The target is a Brachyspira protein containing the N-terminal domain of the magnesium transporter MgtE.

Target sequence: MLKELLLPEIEDLIEQNQWEDISEILSLWQEAETADLITSIKKNEDKINIFKTLPKEYSIKVFPELVSIDQEHIIESMTDDEKKRIT

Starting nanobody, numbered sequentially along its chain: EVQLVESGGGLVQPGGSLRLSCAASGGNFSRSMMGWFRQAPGKEREFVAAIVIRLGITAYADSVKGRFTISADNSKNTAYLQMNSLKPEDTAVYYCAKFKGGGGLDWGQGTLVTVSS

Modelled complex:
């Protein structure tokens, strides 16, 4: 529901590089809805930027809801310390 | 604790207008996402409109686009729903909601809107 309603606005924020605004919006959503939004983003770079800007405790709950390919791309972008927090 | 109080419901003729208010207390209003939902008799509660207050980003159900406008006034901690060109099918109890983390919603008690000639 929220993904379908707000995806155009989220895509506009991506174009403007407003990652903190996106994080503020998404952190109010159920974690599975945020994962669904990330699935819908076309560029892997944008998926990574969104995920990394999420609050840490929230992102730990979002990560297991992601599809496997998105998990792989996000993991590839992380330091060893970051990986330990989510795996 | 968040408390939400709706007002402005009533009886109006088709084609008429109403403005609903939702006074919010508790929490940080300017950093909130607020919404309006409605429930007609015998139907499920459905989304009407939402606003991300700080950013001014709005979303509307297709059934109300162009007729309803959601807004907020930070100085009064109040969200509004301006309803124009009302139709009998808009008859419902209207609920204010505040989105909280993890997909939860805080709800008001509702205000009845009746559109009838």
């Amino acid at each position: 529901m929220l993904k379908e309603l707000l995806l155009p606005e989220i895509e506009d924020l991506i174009e403007q590089n407003q990652w903190e605004d996106i994080s503020e919006i998404l952190s109010l959503w159920q974690e599975a809805e945020t994962a669904d939004l990330i699935t819908s983003i076309k560029k892997n770079e944008d998926k990574i930027n969104i995920f990394k800007t999420l609050p840490k405790e929230y992102s730990i709950k979002v990560f297991p809801e992601l599809v496997s390919i998105d998990q792989e791309h996000i993991i590839e972008s992380m330091t060893d310390d970051e990986k330990k927090r989510i795996t | 604790e968040v408390q939400l109080v709706e007002s402005g419901g009533g009886l109006v003729q088709p084609g008429g207008s109403l403005r609903l208010s939702c006074a919010a207390s508790g929490g940080n209003f300017s950093r909130s996402m607020m919404g309006w939902f409605r429930q007609a008799p015998g139907k499920e509660r459905e989304f009407v409109a939402a606003i991300v207050i700080r950013l001014g980003i709005t979303a509307y159900a297709d059934s109300v686009k162009g007729r309803f406008t959601i807004s907020a006034d930070n100085s009064k901690n109040t969200a509004y729903l301006q309803m124009n060109s009302l139709k009998p099918e808009d008859t419902a109890v209207y609920y204010c909601a505040k989105f909280k983390g993890g997909g939860g919603l805080d709800w008001g008690q509702g205000t009845l809107v009746t559109v009838s000639s």

Every structure and binding outcome described here is a computed prediction, not a laboratory measurement.

The starting nanobody is the first baseline. Its Met33, in CDR1, grazes target Leu2, Leu6 and Leu28, while its Arg54, in CDR2, forms salt bridges with target Asp21 and Glu24. In what direction, if any, would Met33Leu with Arg54Tyr move predicted binding?

Result: Sharply downward, and the variant cannot be placed reliably on the target. Tyrosine has no positive charge to offer the two acids, a plausible cause, although Met33Leu may contribute.

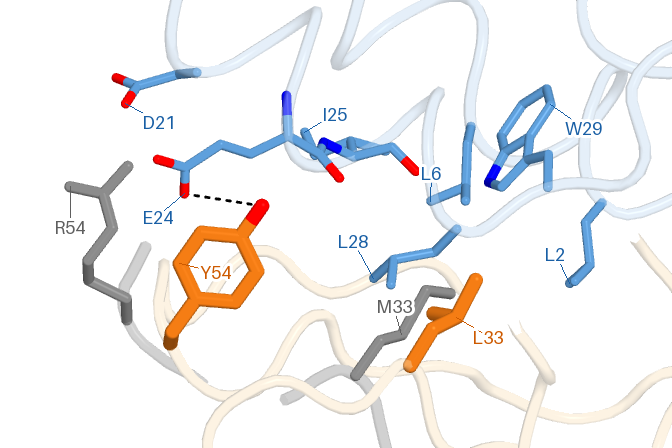
Arg54Tyr and Met33Leu with target Leu2, Leu6, Asp21, Glu24 and Leu28; old side chains are gray, new ones orange and target residues blue. Each close-up shows one of several predicted models, with close polar atoms joined by dashes; some don't hold up in repeat predictions, and the text doesn't count them.

Binder Leu55, in CDR2, rests against target Asp21 and Ile25. In CDR3, Gly103 makes a backbone-to-backbone hydrogen bond with target Leu28. Which way does predicted affinity move with Leu55Asn and Gly103Ser?

Result: Far downward, leaving the binding geometry uncertain. Asparagine is a polar partner for the greasy Ile25, and serine may restrict a backbone shape that glycine allows. Either could be responsible.

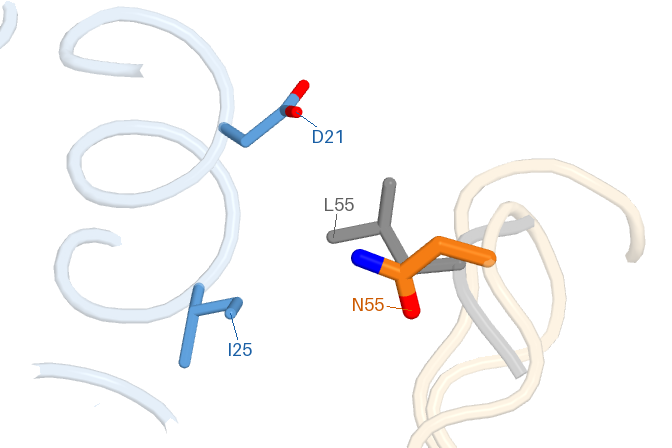
Leu55Asn overlaid on the baseline pose, with target Asp21 and Ile25.

Binder Thr58, in CDR2, only brushes target Glu9. Can the Thr58Arg variant out-bind the baseline in the prediction?

Result: No, it ties, and the edit is not kept. Arginine could in principle pair with glutamate, but here it makes no lasting contact with the target.

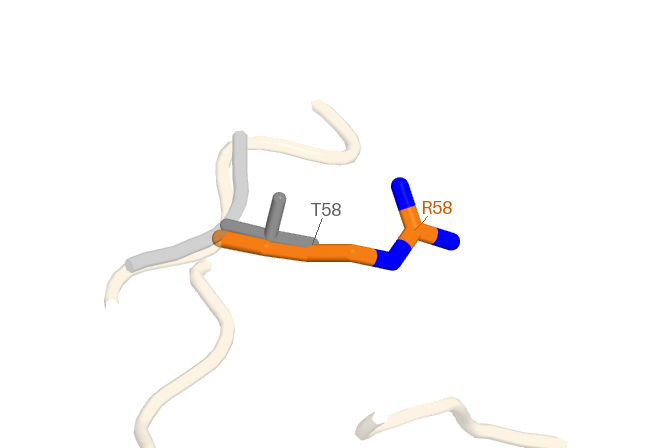
Thr58Arg, with no target residue close enough to draw.

Binder Phe99, in CDR3, lies against target Leu2. Can Phe99Leu be regarded as beneficial for modelled engagement of the target?

Result: No, it is detrimental, and the docking becomes uncertain. Leucine is still hydrophobic, so the loss suggests that the size or flat face of the aromatic ring matters here.

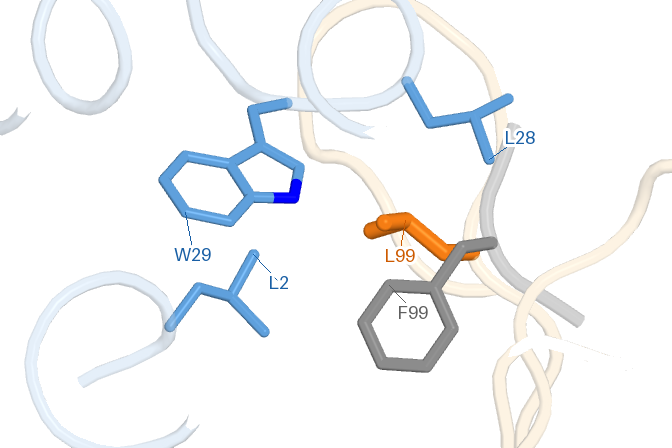
Phe99Leu with target Leu2, Leu28 and Trp29.

Binder Met33 lightly touches target Leu2, Leu6 and Leu28, and Val52, in CDR2, sits against target Ile25. Is the variant with Met33Pro and Val52Ser predicted to be stronger or weaker than the baseline?

Result: Much weaker, with no dependable pose. Proline removes a backbone hydrogen-bond donor and may distort CDR1, while serine puts a hydroxyl beside a hydrophobic residue. Their effects cannot be separated.

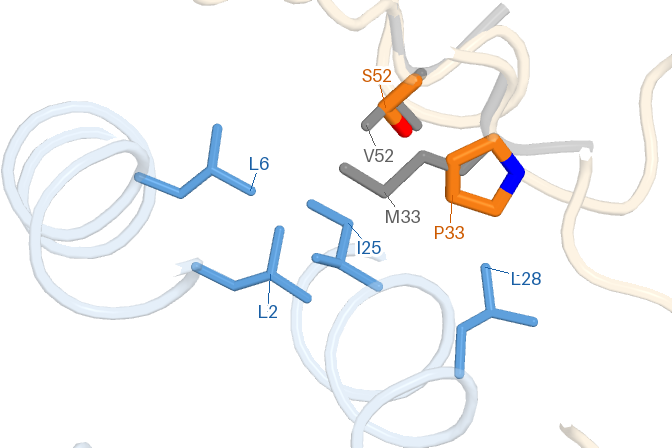
Met33Pro and Val52Ser overlaid on the baseline pose, with target Leu2, Leu6, Ile25 and Leu28.

Binder Leu55 covers target Asp21 and Ile25, and Gly103 bonds to the backbone of target Leu28. In what direction, if any, would Leu55Pro with Gly103Gln move predicted binding?

Result: Steeply downward, and no clear complex emerges. Proline lacks leucine's reach, and glutamine may crowd the close backbone approach. The same two positions have again changed together, so neither can be singled out.

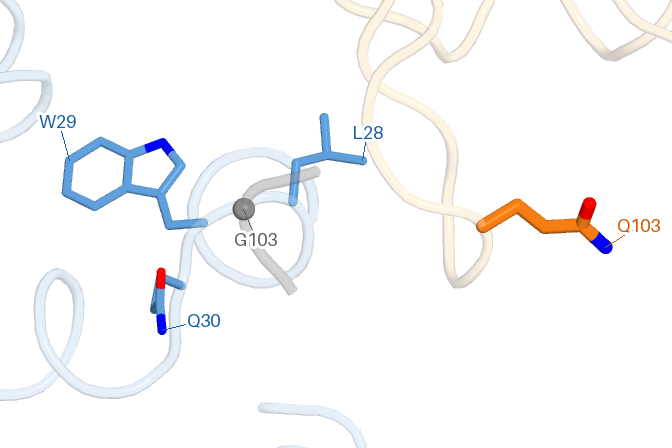
Gly103Gln overlaid on the baseline pose, with target Leu28, Trp29 and Gln30.

Binder Gly56, in CDR2, has no persistent contact with the target. Which way does predicted affinity move with Gly56Arg?

Result: Nowhere; it stays about level, and the baseline is unchanged. The arginine finds no steady partner either, which suggests that this position has room for a long side chain.

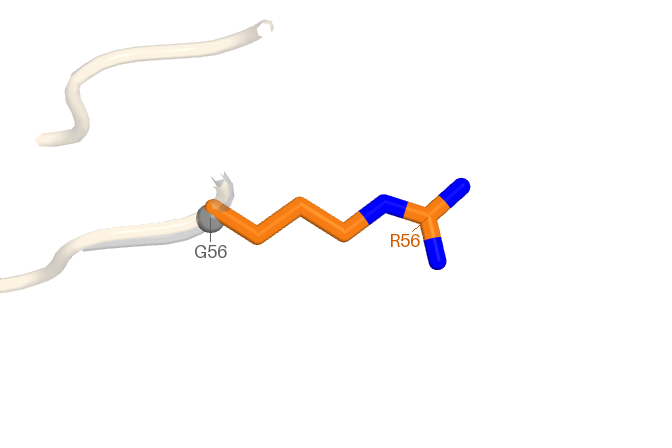
Gly56Arg, with no target residue within drawing range.

Binder Val52 leans on target Ile25, and Gly101, in CDR3, skims target Ser27 and Leu28. Can the variant with Val52Ala and Gly101Glu out-bind the baseline in the prediction?

Result: Yes, it can, and it becomes the baseline. Ala52 keeps only a faint contact with Ile25, while Glu101 reaches target Tyr58. Elsewhere, binder Arg31 now nestles against target Glu24, and binder Gly102 gains a backbone hydrogen bond with target Ser27. The loops may be settling more closely onto the target, though neither edit can claim the credit alone.

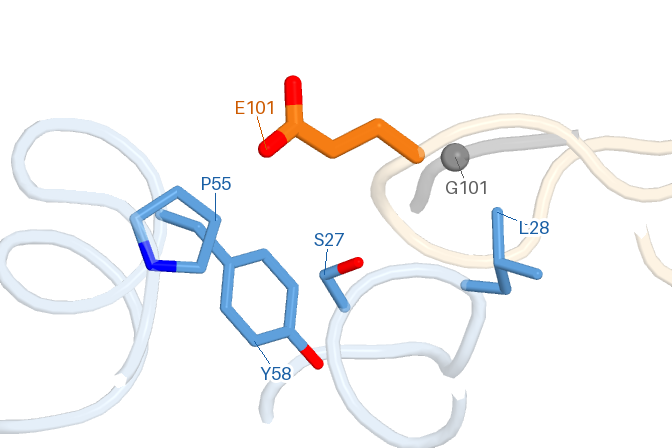
Gly101Glu with target Ser27, Leu28, Pro55 and Tyr58.

Binder Ile57, in CDR2, rests on target Glu9, and Gly102, in CDR3, holds the new bond to target Ser27. Can Ile57Leu with Gly102Asp be regarded as beneficial for modelled engagement?

Result: No, the pair is strongly detrimental, and the pose is in doubt. Leucine branches differently from isoleucine and may fit less well, while aspartate brings another negative charge toward an acid-rich target.

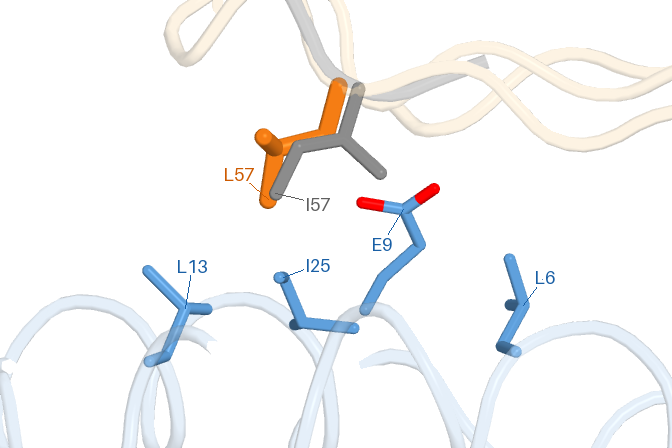
Ile57Leu with target Leu6, Glu9, Leu13 and Ile25.

Binder Ala52 just reaches target Ile25, and Arg54 pairs with target Asp21 and Glu24. Is the variant with Ala52Lys and Arg54Val predicted to be stronger or weaker than the baseline?

Result: Far weaker, without a trustworthy placement. Valine cannot form the salt bridges, and lysine puts a long, charged chain where small nonpolar ones have fitted. Both could be costly.

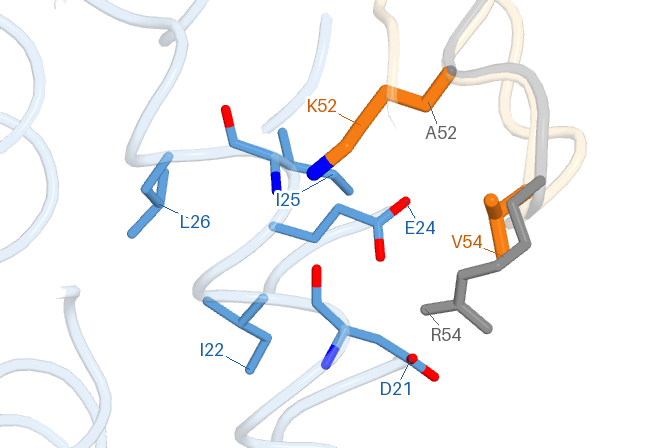
Ala52Lys and Arg54Val overlaid on the baseline pose, with target Asp21, Glu24 and Ile25.

Binder Leu55 contacts target Asp21 and Ile25, and Ile57 contacts target Glu9. In what direction, if any, would Leu55Arg with Ile57Arg move predicted binding?

Result: Far downward, with no settled binding mode. Each position neighbours an acid, yet the positive charges do not pay off. At least one of these sites probably depends on a snug hydrocarbon fit.

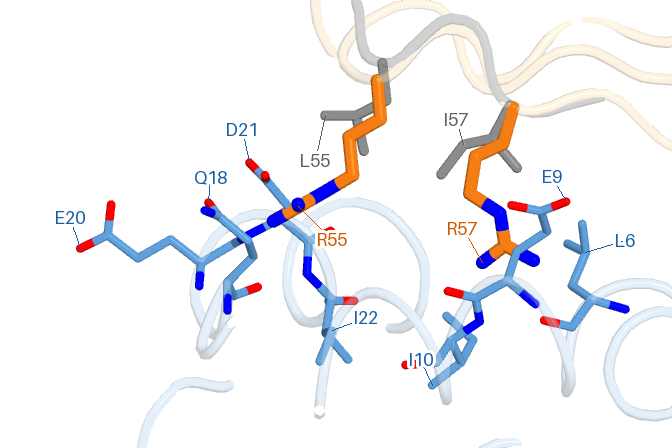
Leu55Arg and Ile57Arg overlaid on the baseline pose, with target Leu6, Glu9, Glu20 and Asp21.

Neither binder Asn28, in CDR1, nor Gly56, in CDR2, touches the target consistently. Which way does predicted affinity move with Asn28Thr and Gly56Arg?

Result: Upward, and both edits join the baseline. Neither new residue makes a steady contact, so the contacts do not explain the gain. Gly56Arg alone was neutral, which hints at Asn28Thr or the combination, but that comparison used an earlier baseline.

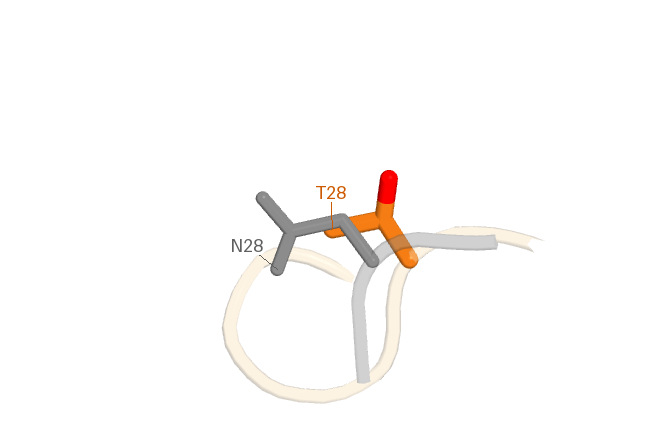
Asn28Thr, with no target residue near enough to show.

Binder Leu55 still lies across target Asp21 and Ile25. Can the Leu55Lys variant out-bind the baseline in the prediction?

Result: No, it falls far short and has no reliable pose. This single edit shows that position 55 matters in its own right. The likely reason is that leucine's branched, nonpolar end suits Ile25, and a possible charge pair with Asp21 cannot replace that fit.

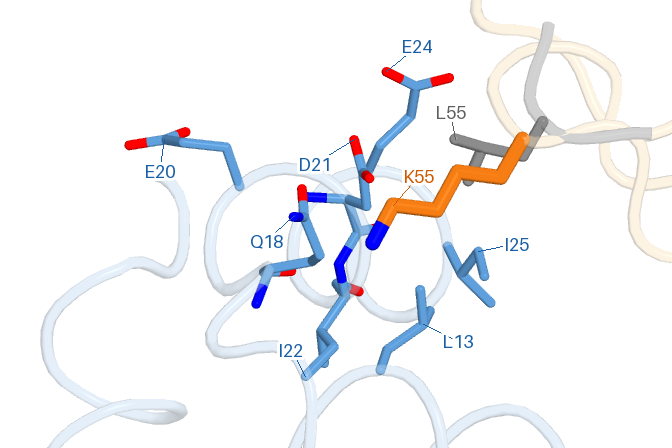
Leu55Lys overlaid on the baseline pose, with target Asp21, Glu24 and Ile25.

Binder Ser30, in CDR1, grazes target Glu24, and Arg54 bridges target Asp21 and Glu24. Can Ser30Gly with Arg54Lys be regarded as beneficial for modelled engagement?

Result: No, the pair is very detrimental, and the complex is poorly defined. Lysine keeps the charge but lacks arginine's broad guanidinium group, which may be needed to hold two acids at once. Glycine could also loosen CDR1.

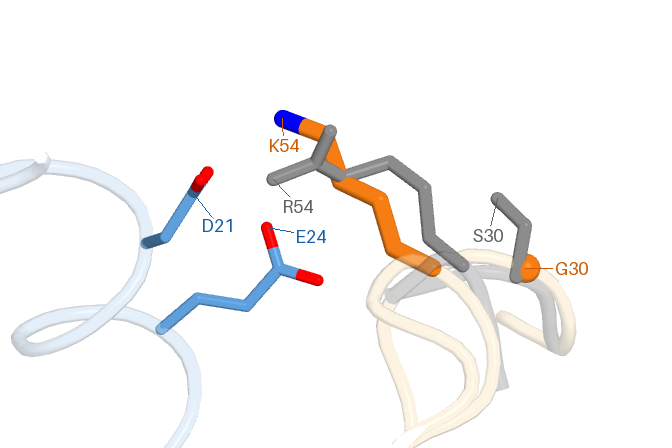
Arg54Lys and Ser30Gly overlaid on the baseline pose, with target Asp21 and Glu24.

Binder Leu55 meets target Asp21 and Ile25, while Ile57 meets target Glu9. Is the variant with Leu55Ile and Ile57Leu predicted to be stronger or weaker than the baseline?

Result: Much weaker, and its placement is uncertain. The swap preserves size and hydrophobicity and only moves the branch points, so exact shape appears to matter at one or both positions.

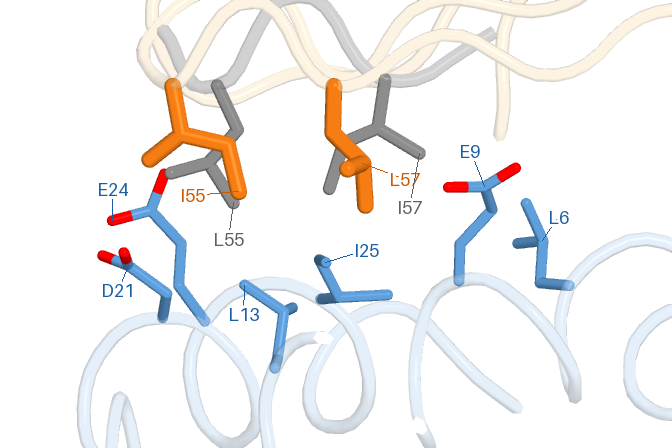
Leu55Ile and Ile57Leu with target Glu9, Leu13, Asp21 and Ile25.

Binder Gly102 hydrogen-bonds through its backbone to target Ser27. In what direction, if any, would Gly102Tyr move predicted binding?

Result: Upward, making this the new baseline. Tyr102 keeps the backbone bond, settles against target Ser27, Glu57 and Tyr58, and adds a hydrogen bond to Glu57. A ring tipped with a hydroxyl seems well matched to this mixed aromatic and polar surface. The position evidently has room, so size alone is unlikely to explain the earlier loss with aspartate.

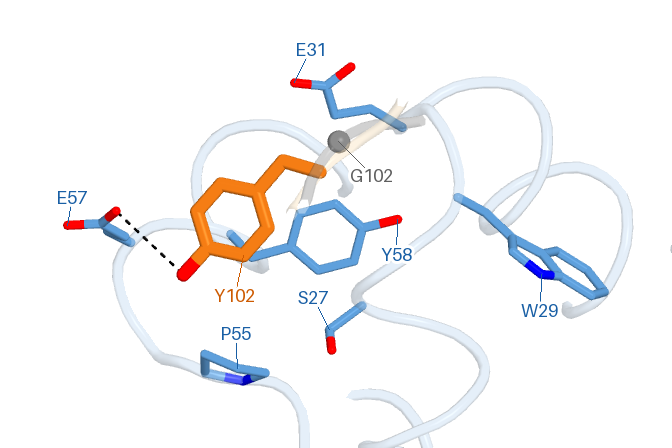
Gly102Tyr with target Ser27, Trp29, Glu57 and Tyr58.

Binder Ser30 brushes target Glu24, and in the current baseline Glu101 only skims target Ser27 and Leu28. Which way does predicted affinity move with Ser30Tyr and Glu101Asp?

Result: It stays roughly where it is, and neither edit is kept. Tyr30 and Asp101 make the same faint contacts as their predecessors, suggesting that both lie at a tolerant edge of the interface.

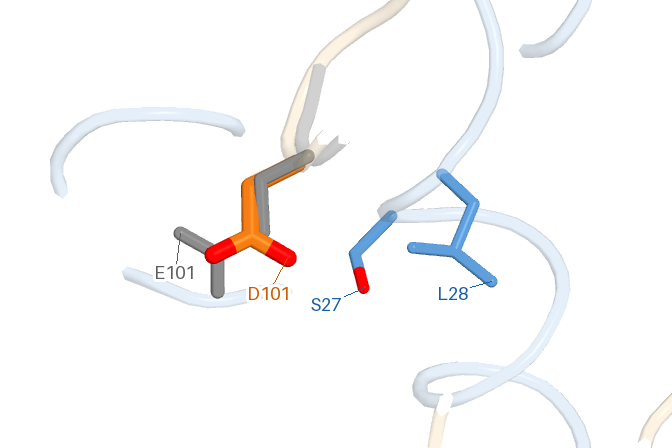
Glu101Asp with target Ser27 and Leu28.

Binder Lys100, in CDR3, has a marginal contact with target Leu28. Can the Lys100Arg variant out-bind the baseline in the prediction?

Result: No, it ties, so lysine stays. Arginine keeps both the charge and the light touch on Leu28, apparently giving the target nothing new.

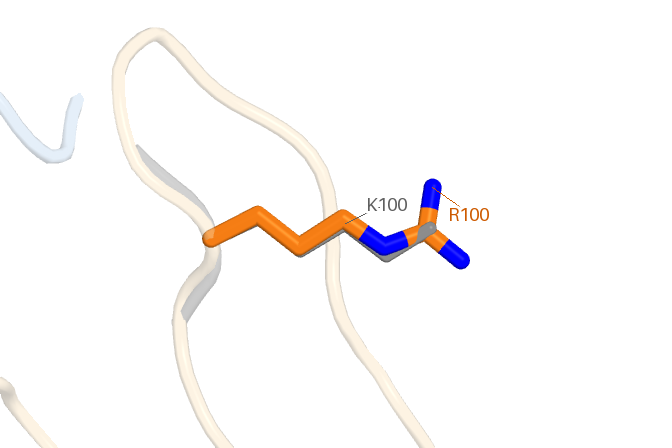
Lys100Arg, with no target residue close enough to draw.

Binder Lys100 grazes target Leu28, and Gly104, also in CDR3, grazes target Gln30. Can Lys100Arg with Gly104Asp be regarded as beneficial for modelled engagement?

Result: No, the pair is strongly detrimental. Arg100 still brushes Leu28, while Asp104 has no steady contact. Lys100Arg alone tied on this same baseline, so the loss points to Gly104Asp, at least in this pairing. So faint a lost contact explains little; the loop may need glycine's flexibility, or the added negative charge may be unwelcome.

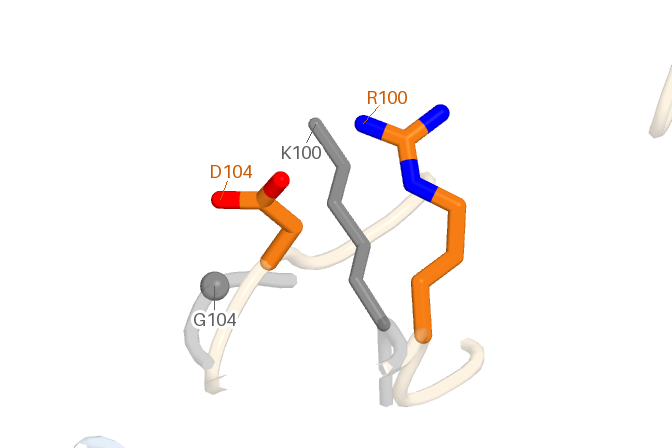
Lys100Arg and Gly104Asp, with no target residue within drawing range.

The best design overall is the baseline reached with Gly102Tyr, which also carries Asn28Thr, Val52Ala, Gly56Arg and Gly101Glu. It is predicted to bind far better than the starting nanobody, with a confidently modelled interface.

Final sequence: EVQLVESGGGLVQPGGSLRLSCAASGGTFSRSMMGWFRQAPGKEREFVAAIAIRLRITAYADSVKGRFTISADNSKNTAYLQMNSLKPEDTAVYYCAKFKEYGGLDWGQGTLVTVSS

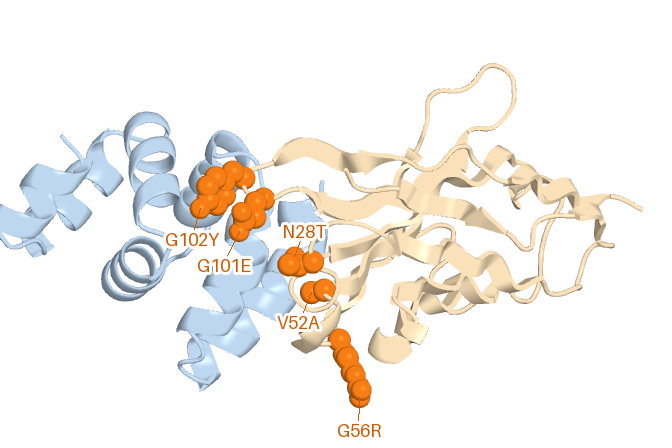
The whole final complex, with the target pale blue, the binder pale orange and the side chains that differ from the start as orange spheres.

Against this target, the predictions favor nonpolar side chains over its exposed helical leucines. Binder Phe47, in the framework, covers target Met1, Leu2 and Leu5, Ala59 meets Leu5 and Leu6, and Met33 meets Leu28. Binder Phe99 also rests on target Leu2 and does better than a leucine there. In CDR2, the predictions favor Leu55 against target Asp21 and Ile25, Ile57 against target Glu9 and Leu13, and a small nonpolar residue at 52.

The favored positive charges are binder Arg54, bridging target Asp21 and Glu24, and Arg31, paired with Glu24. Along CDR3, the modelled interface relies on backbone bonds from binder positions 102 and 103 to target Ser27 and Leu28, with a tyrosine at 102 reaching target Glu57 and Tyr58.

The predictions argue against trading Leu55 for a positive charge merely because an acid is nearby, and against aspartate at binder position 104. Every variant that replaces Arg54, Ile57 or Gly103 also fares much worse, though always alongside a second edit, so these residues are best kept, and even substitutions that look conservative deserve caution.